Side-chain substitutions in a minibinder against a lasso peptide biosynthesis B2 protein

The binder covers a surface made of several strands, a glycine-rich loop and neighbouring helices on its target, the lasso peptide biosynthesis B2 protein from Sphingomonas. All structures and outcomes described here are computed rather than measured, and real binding may differ.

Target sequence: MPGRRLSPRDRDRRAPLALLAEAGRDIAAASLAIRRRPFRTLADRLEQPQQGAPADAETIYWVRRSVLAWGRRLPWRAKCFEQGLAAAWMLRRRGLAYELHYGANGGGGALKAHVWVTSGGAPVVGCENAADFSRLASFAG

Starting sequence of the 91-residue binder: SKEELREKLVELLKEFIESLQKGEDAESEDNIKILEQIKELLKELAEDDEDSEEYEEMAEMLDEAKKKALIVLAYIIYFLYNKFPKVEFVQ

Here is the predicted structure of the unmutated complex.
Amino acid sequence: MPGRRLSPRDRDRRAPLALLAEAGRDIAAASLAIRRRPFRTLADRLEQPQQGAPADAETIYWVRRSVLAWGRRLPWRAKCFEQGLAAAWMLRRRGLAYELHYGANGGGGALKAHVWVTSGGAPVVGCENAADFSRLASFAG
Amino acid sequence: SKEELREKLVELLKEFIESLQKGEDAESEDNIKILEQIKELLKELAEDDEDSEEYEEMAEMLDEAKKKALIVLAYIIYFLYNKFPKVEFVQ
């Protein structure tokens, strides 16, 4: 059969255990890094002199699903940042492009920050509400 | 008090971010004045503080790179997120 499209039934499938474990490890590592490392260190490690190839839709789908599966299971203070770092690291490990974006919104009671990730411009995680934020920085590899 | 100074810092950051949301240039005259106020507040926060070195570094970064203010503000917001509950990341 020529190229298979993702169907609603495919979206109900669980992420492969290996991807889920990788995402969980990266989220835990991101949570620790956010608590222990200065922003400069995280930014320097994300920036690479050359970007990878843009990820295809299937890879984006499984990376995103693997990262988001950990969503409500942990009591995180910086959920979008942890998920963004994990997605970026999973893409980098595969030689694929990532752009991690960092923005803020000052219109509410609290100053809100948000992190979202694209691969060659294609949305990976956190992009649904990205338009609500003024982008302050991007880090690519 | 330090808490009052941090609240002022958050309000200045919000003012700057709100101006960007309204389409103002980051390097506008009004925004440059906000950045100077942020710098002075960081220096004040640095006095007798366990985080004195970090506050001074951020103030120096603003001095050196006013044309790159956005990334320094991202740095300040990240630092405050770890120290002050009025800065939140999206859940």
């Amino acid at each position: 059969m020529p190229g298979r499209r993702l169907s609603p039934r495919d979206r109900d499938r669980r992420a492969p255990l290996a991807l889920l474990a990788e995402a969980g490890r990266d989220i835990a590592a991101a949570s620790l890094a956010i608590r222990r490392r200065p922003f400069r260190t995280l930014a320097d490690r994300l920036e690479q002199p050359q970007q990878g190839a843009p990820a295809d839709a299937e890879t984006i789908y499984w990376v995103r699903r693997s990262v988001l599966a950990w969503g409500r299971r942990l009591p995180w203070r910086a959920k979008c940042f942890e998920q963004g770092l994990a997605a970026a690291w999973m893409l980098r490990r595969r030689g694929l492009a990532y752009e991690l974006h960092y923005g803020a919104n000052g219109g509410g009671g609290a100053l809100k920050a948000h992190v979202w990730v694209t691969s060659g411009g294609a949305p990976v995680v956190g992009c649904e509400n990205a338009a609500d934020f003024s982008r302050l920085a991007s880090f690519a590899g | 008090s330090k808490e009052e100074l941090r609240e002022k810092l958050v309000e200045l950051l919000k003012e700057f971010i709100e101006s960007l949301q309204k389409g103002e240039d980051a390097e506008s005259e009004d925004n440059i004045k906000i950045l100077e106020q942020i710098k002075e507040l960081l220096k004040e926060l640095a006095e007798d503080d366990e985080d004195s070195e970090e506050y001074e570094e951020m103030a120096e970064m603003l001095d050196e790179a006013k044309k790159k203010a956005l990334i320094v503000l991202a740095y300040i917001i990240y630092f405050l997120y770890n120290k002050f509950p009025k800065v939140e990341f999206v859940q």

At the outset, the binder's first helix lies along the target's 104–111 segment, its fourth helix faces target Phe39, Tyr102 and Leu136, and its terminal strand pairs with the target backbone around Ala113. Each round makes substitutions in the parent, the best design so far.

When Val10Lys+Leu70Tyr is introduced in round 1, predicted binding is greatly weakened. Binder position 10 only grazes target Leu111 with either side chain, and Tyr70 rests on target Leu136 as leucine does. Hydrogen bonds to the backbone of target Gly108 and Leu111 disappear elsewhere, but the local contacts do not explain so large a loss. The starting design remains the parent.

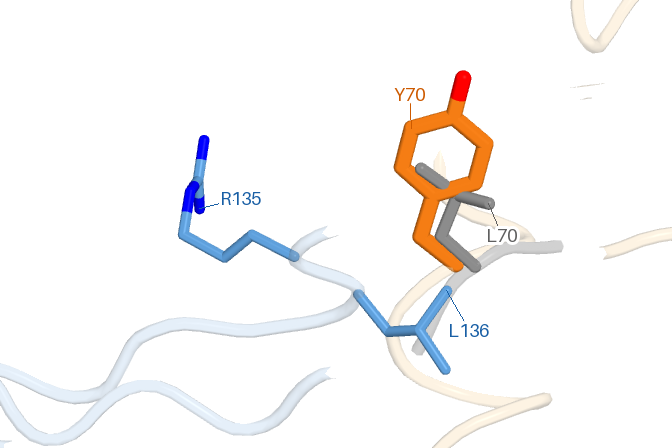
Leu70Tyr beside target Arg135 and Leu136, with the old side chain gray, the new one orange and target residues blue. Only one of the repeated predictions is pictured each time, with dashes for its possible hydrogen bonds; a bond that most other predictions lack is treated as absent in the text.

With Lys14Val+Ile17His in round 2, predicted binding goes down. Binder Val14 lies against the target loop but lacks lysine's hydrogen bonds to the backbone of Gly108 and Gly109. Binder His17 keeps isoleucine's contacts with target Ala104 and Leu136 while losing Asn105 and Gly106. Either substitution could loosen the hold on the loop.

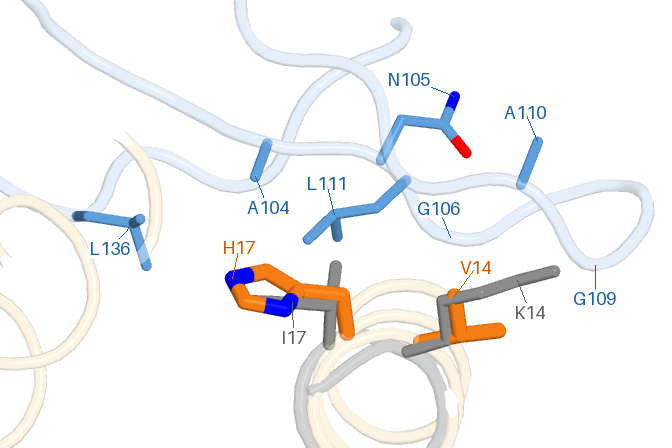
Lys14Val+Ile17His with target Ala104, Gly106, Gly109, Leu111 and Leu136.

Round 3 places Glu18Gln+Ile71Lys on the binder, and computed affinity increases. Gln18 adds a hydrogen bond to the backbone of target Gly106, where glutamate only packs; an amide can donate such a bond and a carboxylate cannot. Binder Lys71 keeps isoleucine's contact with target Phe139, plausibly through its hydrocarbon stem. Their contributions cannot be separated, and both are carried forward.

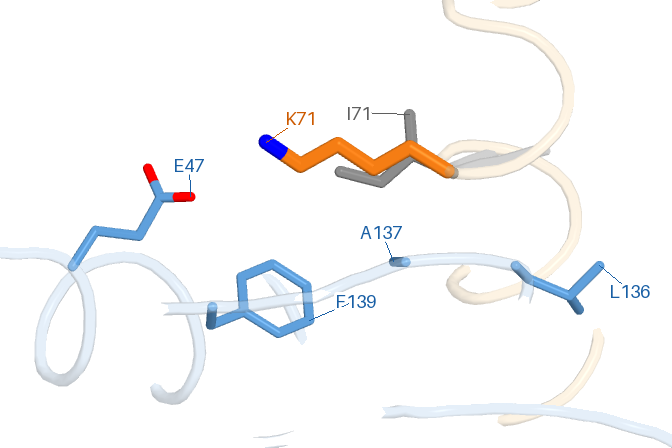
Ile71Lys with target Glu47, Leu136, Ala137 and Phe139.

In round 4, Ile17Val+Asp48Thr is predicted to make the binder less sticky. Val17, a carbon smaller than isoleucine, still meets target Ala104 and Asn105 but no longer reaches Gly106 or Leu136. Binder position 48 has no lasting target contact in either form, so the shorter reach is the likelier cause.

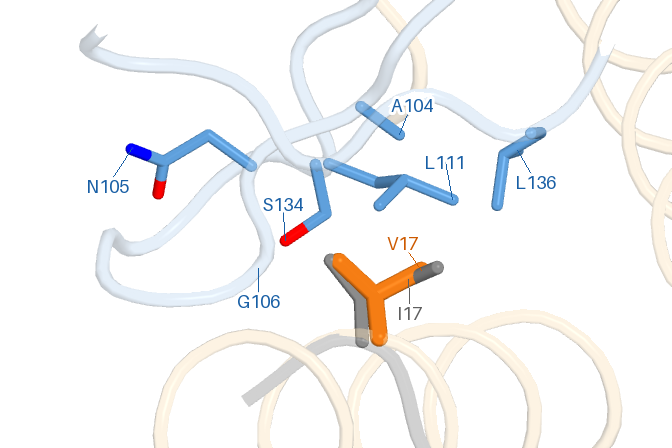
Ile17Val with target Ala104, Asn105, Gly106 and Leu136.

When Met61Glu+Tyr75Glu enters the parent in round 5, modelled binding is weakened. Both glutamates form salt bridges with target Arg40, and Glu75 still touches target Phe39, while binder Tyr81 loses its hold on target Arg77. Charged groups must shed water to pair, and the new bridges may not repay that cost and the loss of an aromatic ring.

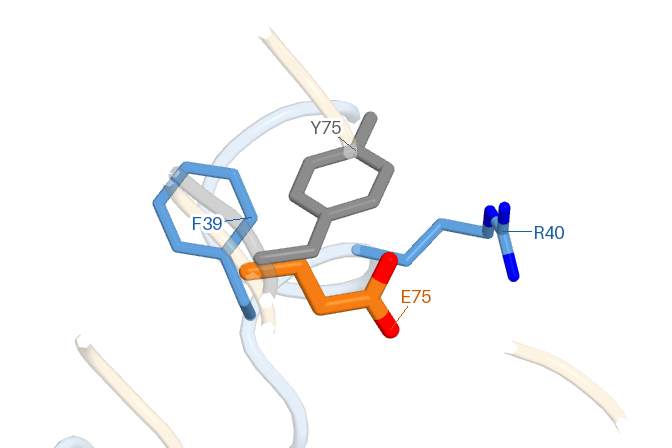
Tyr75Glu with target Phe39 and Arg40.

With Ile77Met+Tyr78Gln in round 6, predicted binding goes up. Binder Ile77 touches only target Leu111, whereas the longer, flexible methionine also reaches Tyr102, Ala104 and Ala113. Binder Gln78 gives up tyrosine's hydrogen bonds to the backbone of target Ile34 and Arg37, but stays against Phe39 and Phe81 and bonds to Tyr102 through its side chain. The pair appears to fit more closely around target Tyr102, and both substitutions join the parent.

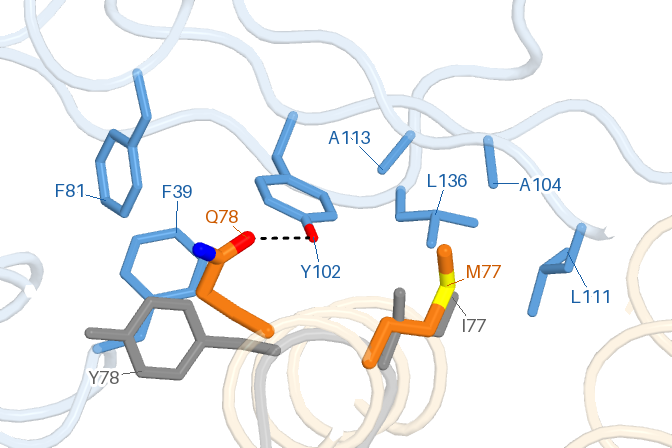
Ile77Met+Tyr78Gln with target Phe39, Phe81, Tyr102, Ala104, Leu111 and Ala113.

Round 7 tries Leu70Tyr+Lys71Ile, and computed affinity falls far below the parent's. Binder Tyr70 again sits on target Leu136, while Ile71 only brushes target Ala137 and Phe139, against which lysine packs. Tyr70 has now appeared in two large losses, suggesting that the ring suits this site poorly, though neither round isolates it.

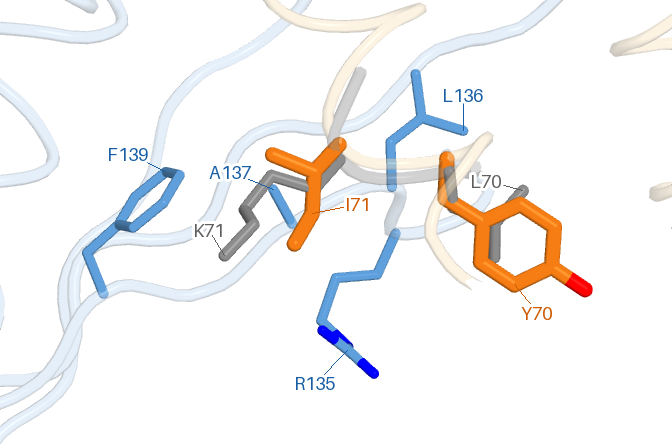
Leu70Tyr+Lys71Ile with target Arg135, Leu136, Ala137 and Phe139.

In round 8, Gln21Arg+Ala74Gly is predicted to leave the binder about as sticky as before. Arg21 trades glutamine's hydrogen bonds to target Asn105, Gly106 and Gly107 for bonds to Asp132, Phe133 and Ser134. Binder Gly74 lacks the methyl group that rests on target Tyr102 and Leu136. Gains and losses may cancel, or both substitutions may matter little. The parent is retained.

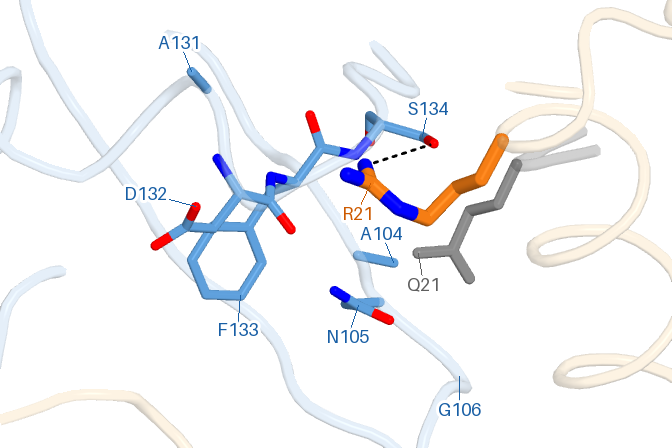
Gln21Arg with target Asn105, Gly106, Asp132, Phe133 and Ser134.

When Leu13Thr+Tyr75Leu is introduced in round 9, binding is expected to weaken. Binder Thr13 still contacts target Leu111, though it offers less nonpolar surface than leucine. Binder Leu75 keeps target Phe39 and Arg40 but loses Ala43 and Phe139, suggesting that a smaller hydrophobic side chain cannot span the patch that tyrosine covers.

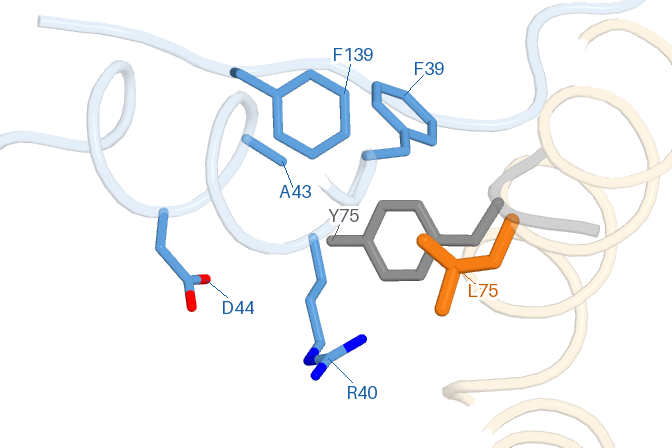
Tyr75Leu with target Phe39, Arg40, Ala43 and Phe139.

With Val87Ile+Gln91Asn in round 10, predicted binding rises. Binder Ile87 settles against target Leu111 and Lys112, where the parent's valine has no stable contact. Binder Gln91 simply rests on target Cys80, whereas the shorter asparagine hydrogen bonds to the backbone of target Arg77, Lys79 and Cys80, and through its own backbone to Asn129. Binder Glu88 also gains backbone pairing with target Leu111 and Ala113. The strand seems better anchored at both ends, and both substitutions are kept.

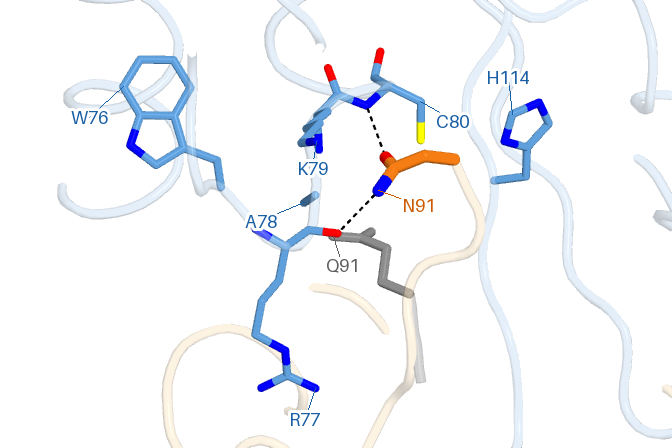
Gln91Asn with target Arg77, Lys79 and Cys80, the old binder laid onto the new pose.

Round 11 puts Met58Gln+Gln78Ala on the binder, and computed affinity drops sharply. Position 58 makes no sustained target contact before or after. Binder Ala78 still touches target Phe39 and Tyr102 but loses Phe81, and a backbone hydrogen bond to Tyr102 replaces the side-chain one. Alanine probably leaves this aromatic site underfilled.

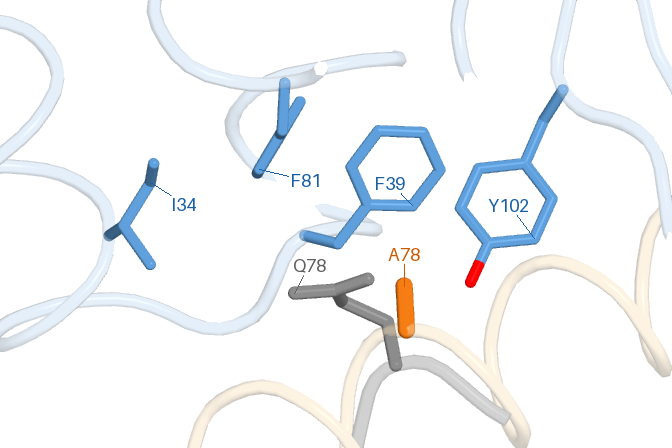
Gln78Ala with target Ile34, Phe39, Phe81 and Tyr102.

In round 12, Ile17Val+Lys86Glu renders the binder less sticky in the prediction. Val17 again lets go of target Gly106 and Leu136, which strengthens the case for isoleucine. Neither residue at binder position 86 engages the target steadily, but neighbouring Ile87 and Glu88 lose contacts with target Leu111, so the charge reversal may contribute indirectly.

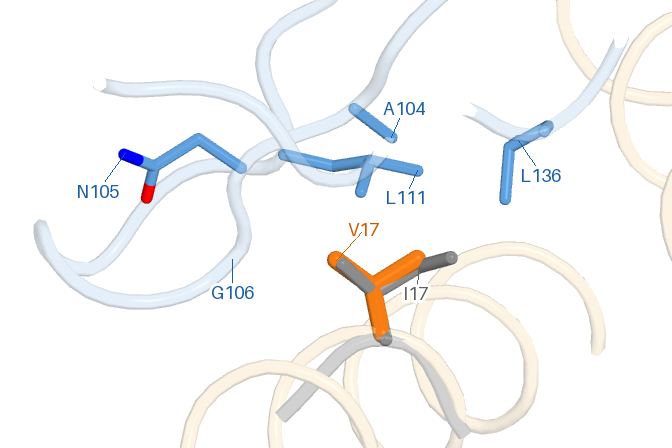
Ile17Val with target Ala104, Asn105, Gly106, Leu111 and Leu136.

When Phe79Asp+Phe89Tyr enters the parent in round 13, modelled binding is weakened. Binder Tyr89 occupies phenylalanine's pocket among target Ala78, Cys80, Phe81, Tyr102 and Ala113, but loses His114 and Val115. It gains a hydrogen bond to target Tyr102 as binder Gln78 loses its own, so the hydroxyl may compete for that partner. Binder position 79 has no persistent target contact either way, though aspartate could unsettle its helix.

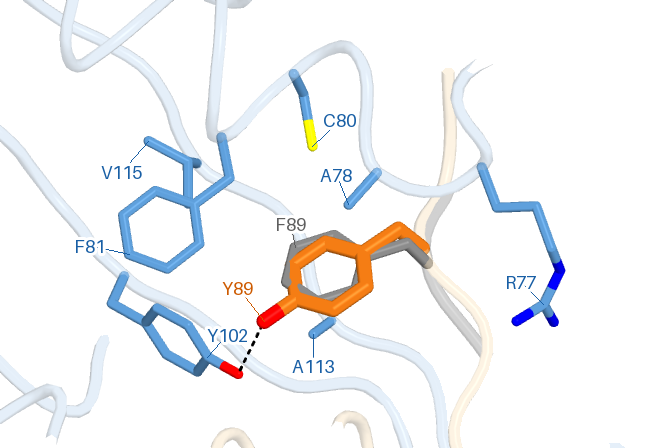
Phe89Tyr with target Ala78, Cys80, Phe81, Tyr102, Ala113 and Val115.

With Ala74Val+Phe89His in round 14, predicted binding goes down steeply. Binder Val74 adds target Phe39 and Phe139 to alanine's contacts, but binder His89 holds none of phenylalanine's. The more polar ring may suit the largely nonpolar pocket poorly, or the bulkier valine may shift the fourth helix and displace the strand.

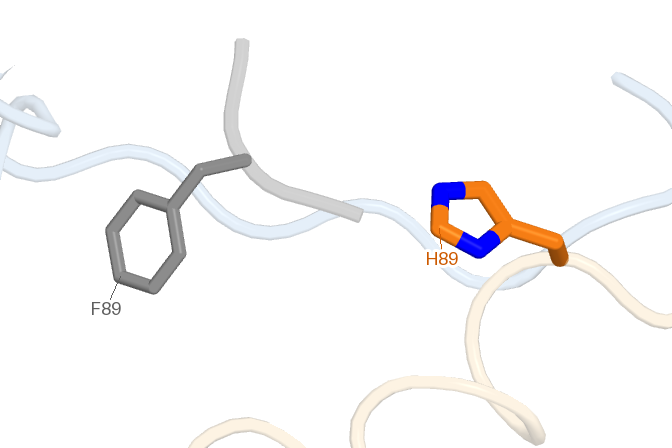
Phe89His with the old binder laid onto the new pose and no target residue near enough to draw.

Round 15 tries Lys86Glu+Phe89Tyr, and computed affinity decreases greatly. Binder position 86 still has no steady partner, and this time Tyr89 lies outside the pocket, touching only target Leu111. Because tyrosine stays in the pocket in round 13, the hydroxyl alone does not explain the displacement, which may reflect the combination.

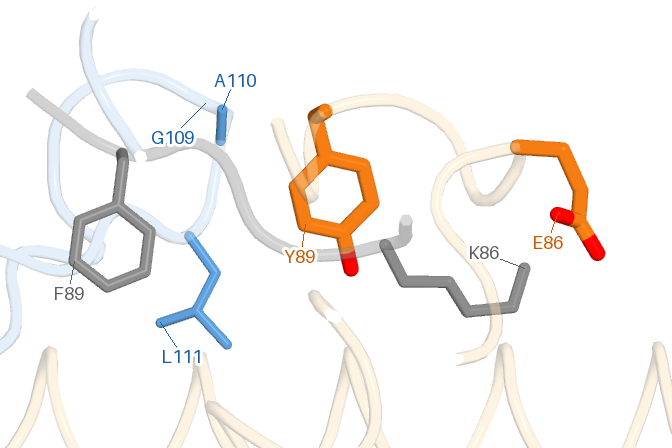
Lys86Glu+Phe89Tyr with target Gly109, Ala110 and Leu111, the old binder laid onto the new pose.

In round 16, Gln78Ala+Phe79Asp is predicted to make the binder far less sticky. Ala78 keeps contact with target Phe39, Phe81 and Tyr102, but again bonds to Tyr102 only through its backbone. Binder Asp79 finds no stable partner, and binder Glu57 loses its salt bridge with target Arg40, as it also does in round 11. Two large losses sharing Ala78 point to the value of glutamine's length and amide.

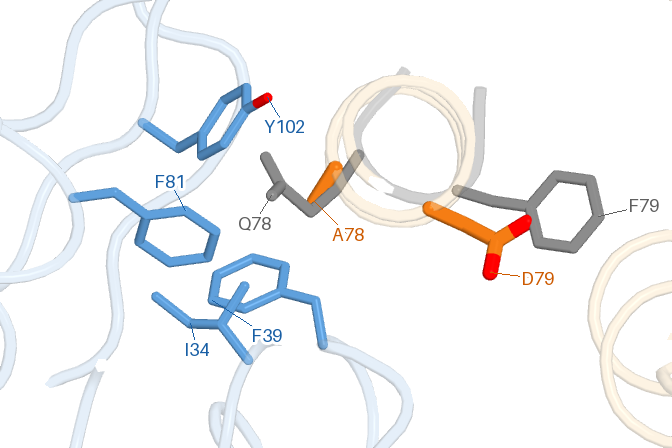
Gln78Ala+Phe79Asp with target Ile34, Phe39, Phe81 and Tyr102.

When Tyr75Gln+Asn82Met is introduced in round 17, predicted binding is weakened. Binder Gln75 retains target Phe39 but loses Arg40, Ala43 and Phe139. Binder Met82 lies against target Ile34 and Arg35, giving up asparagine's hydrogen bond to the Ile34 backbone. The new packing apparently does not cover these losses, and the parent stands.

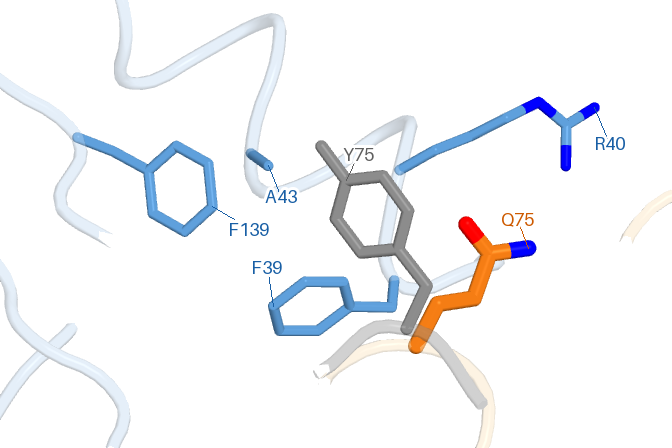
Tyr75Gln with target Phe39, Arg40, Ala43 and Phe139.

The best design overall is the one from round 10, carrying Glu18Gln+Ile71Lys+Ile77Met+Tyr78Gln+Val87Ile+Gln91Asn. It is predicted to bind far better than the starting design, and its interface is modelled with confidence.

Final binder sequence: SKEELREKLVELLKEFIQSLQKGEDAESEDNIKILEQIKELLKELAEDDEDSEEYEEMAEMLDEAKKKALKVLAYIMQFLYNKFPKIEFVN

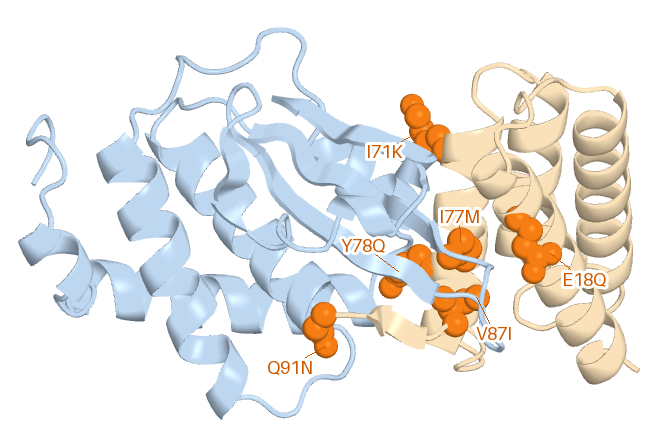
The whole final complex, with the target pale blue, the binder pale orange and side chains that differ from the start as orange spheres.

The predictions favor a binder that packs closely around target Tyr102 and offers neutral amides to the target's exposed backbone, although every preference is inferred from paired substitutions. On the binder's first helix, they favor Ile17 to reach from target Gly106 to Leu136, with binder Lys14 and Gln18 hydrogen bonding to the glycine-rich loop. On the fourth helix, they favor leucine at 70, lysine at 71, a small residue at 74, tyrosine's broad ring at 75, flexible methionine at 77 and glutamine's amide at 78. At the binder's end, they favor Phe89 in the nonpolar pocket, flanked by Ile87 for packing and Asn91 for hydrogen bonds.

The predictions argue against valine or histidine at binder position 17, tyrosine at 70, removal of the ring at 75, alanine at 78 and a more polar ring at 89. Acidic residues at binder positions 79 and 86 also appear only in designs predicted to bind more weakly. On this surface, a new salt bridge or hydrogen bond needs to be weighed against the packing lost with it.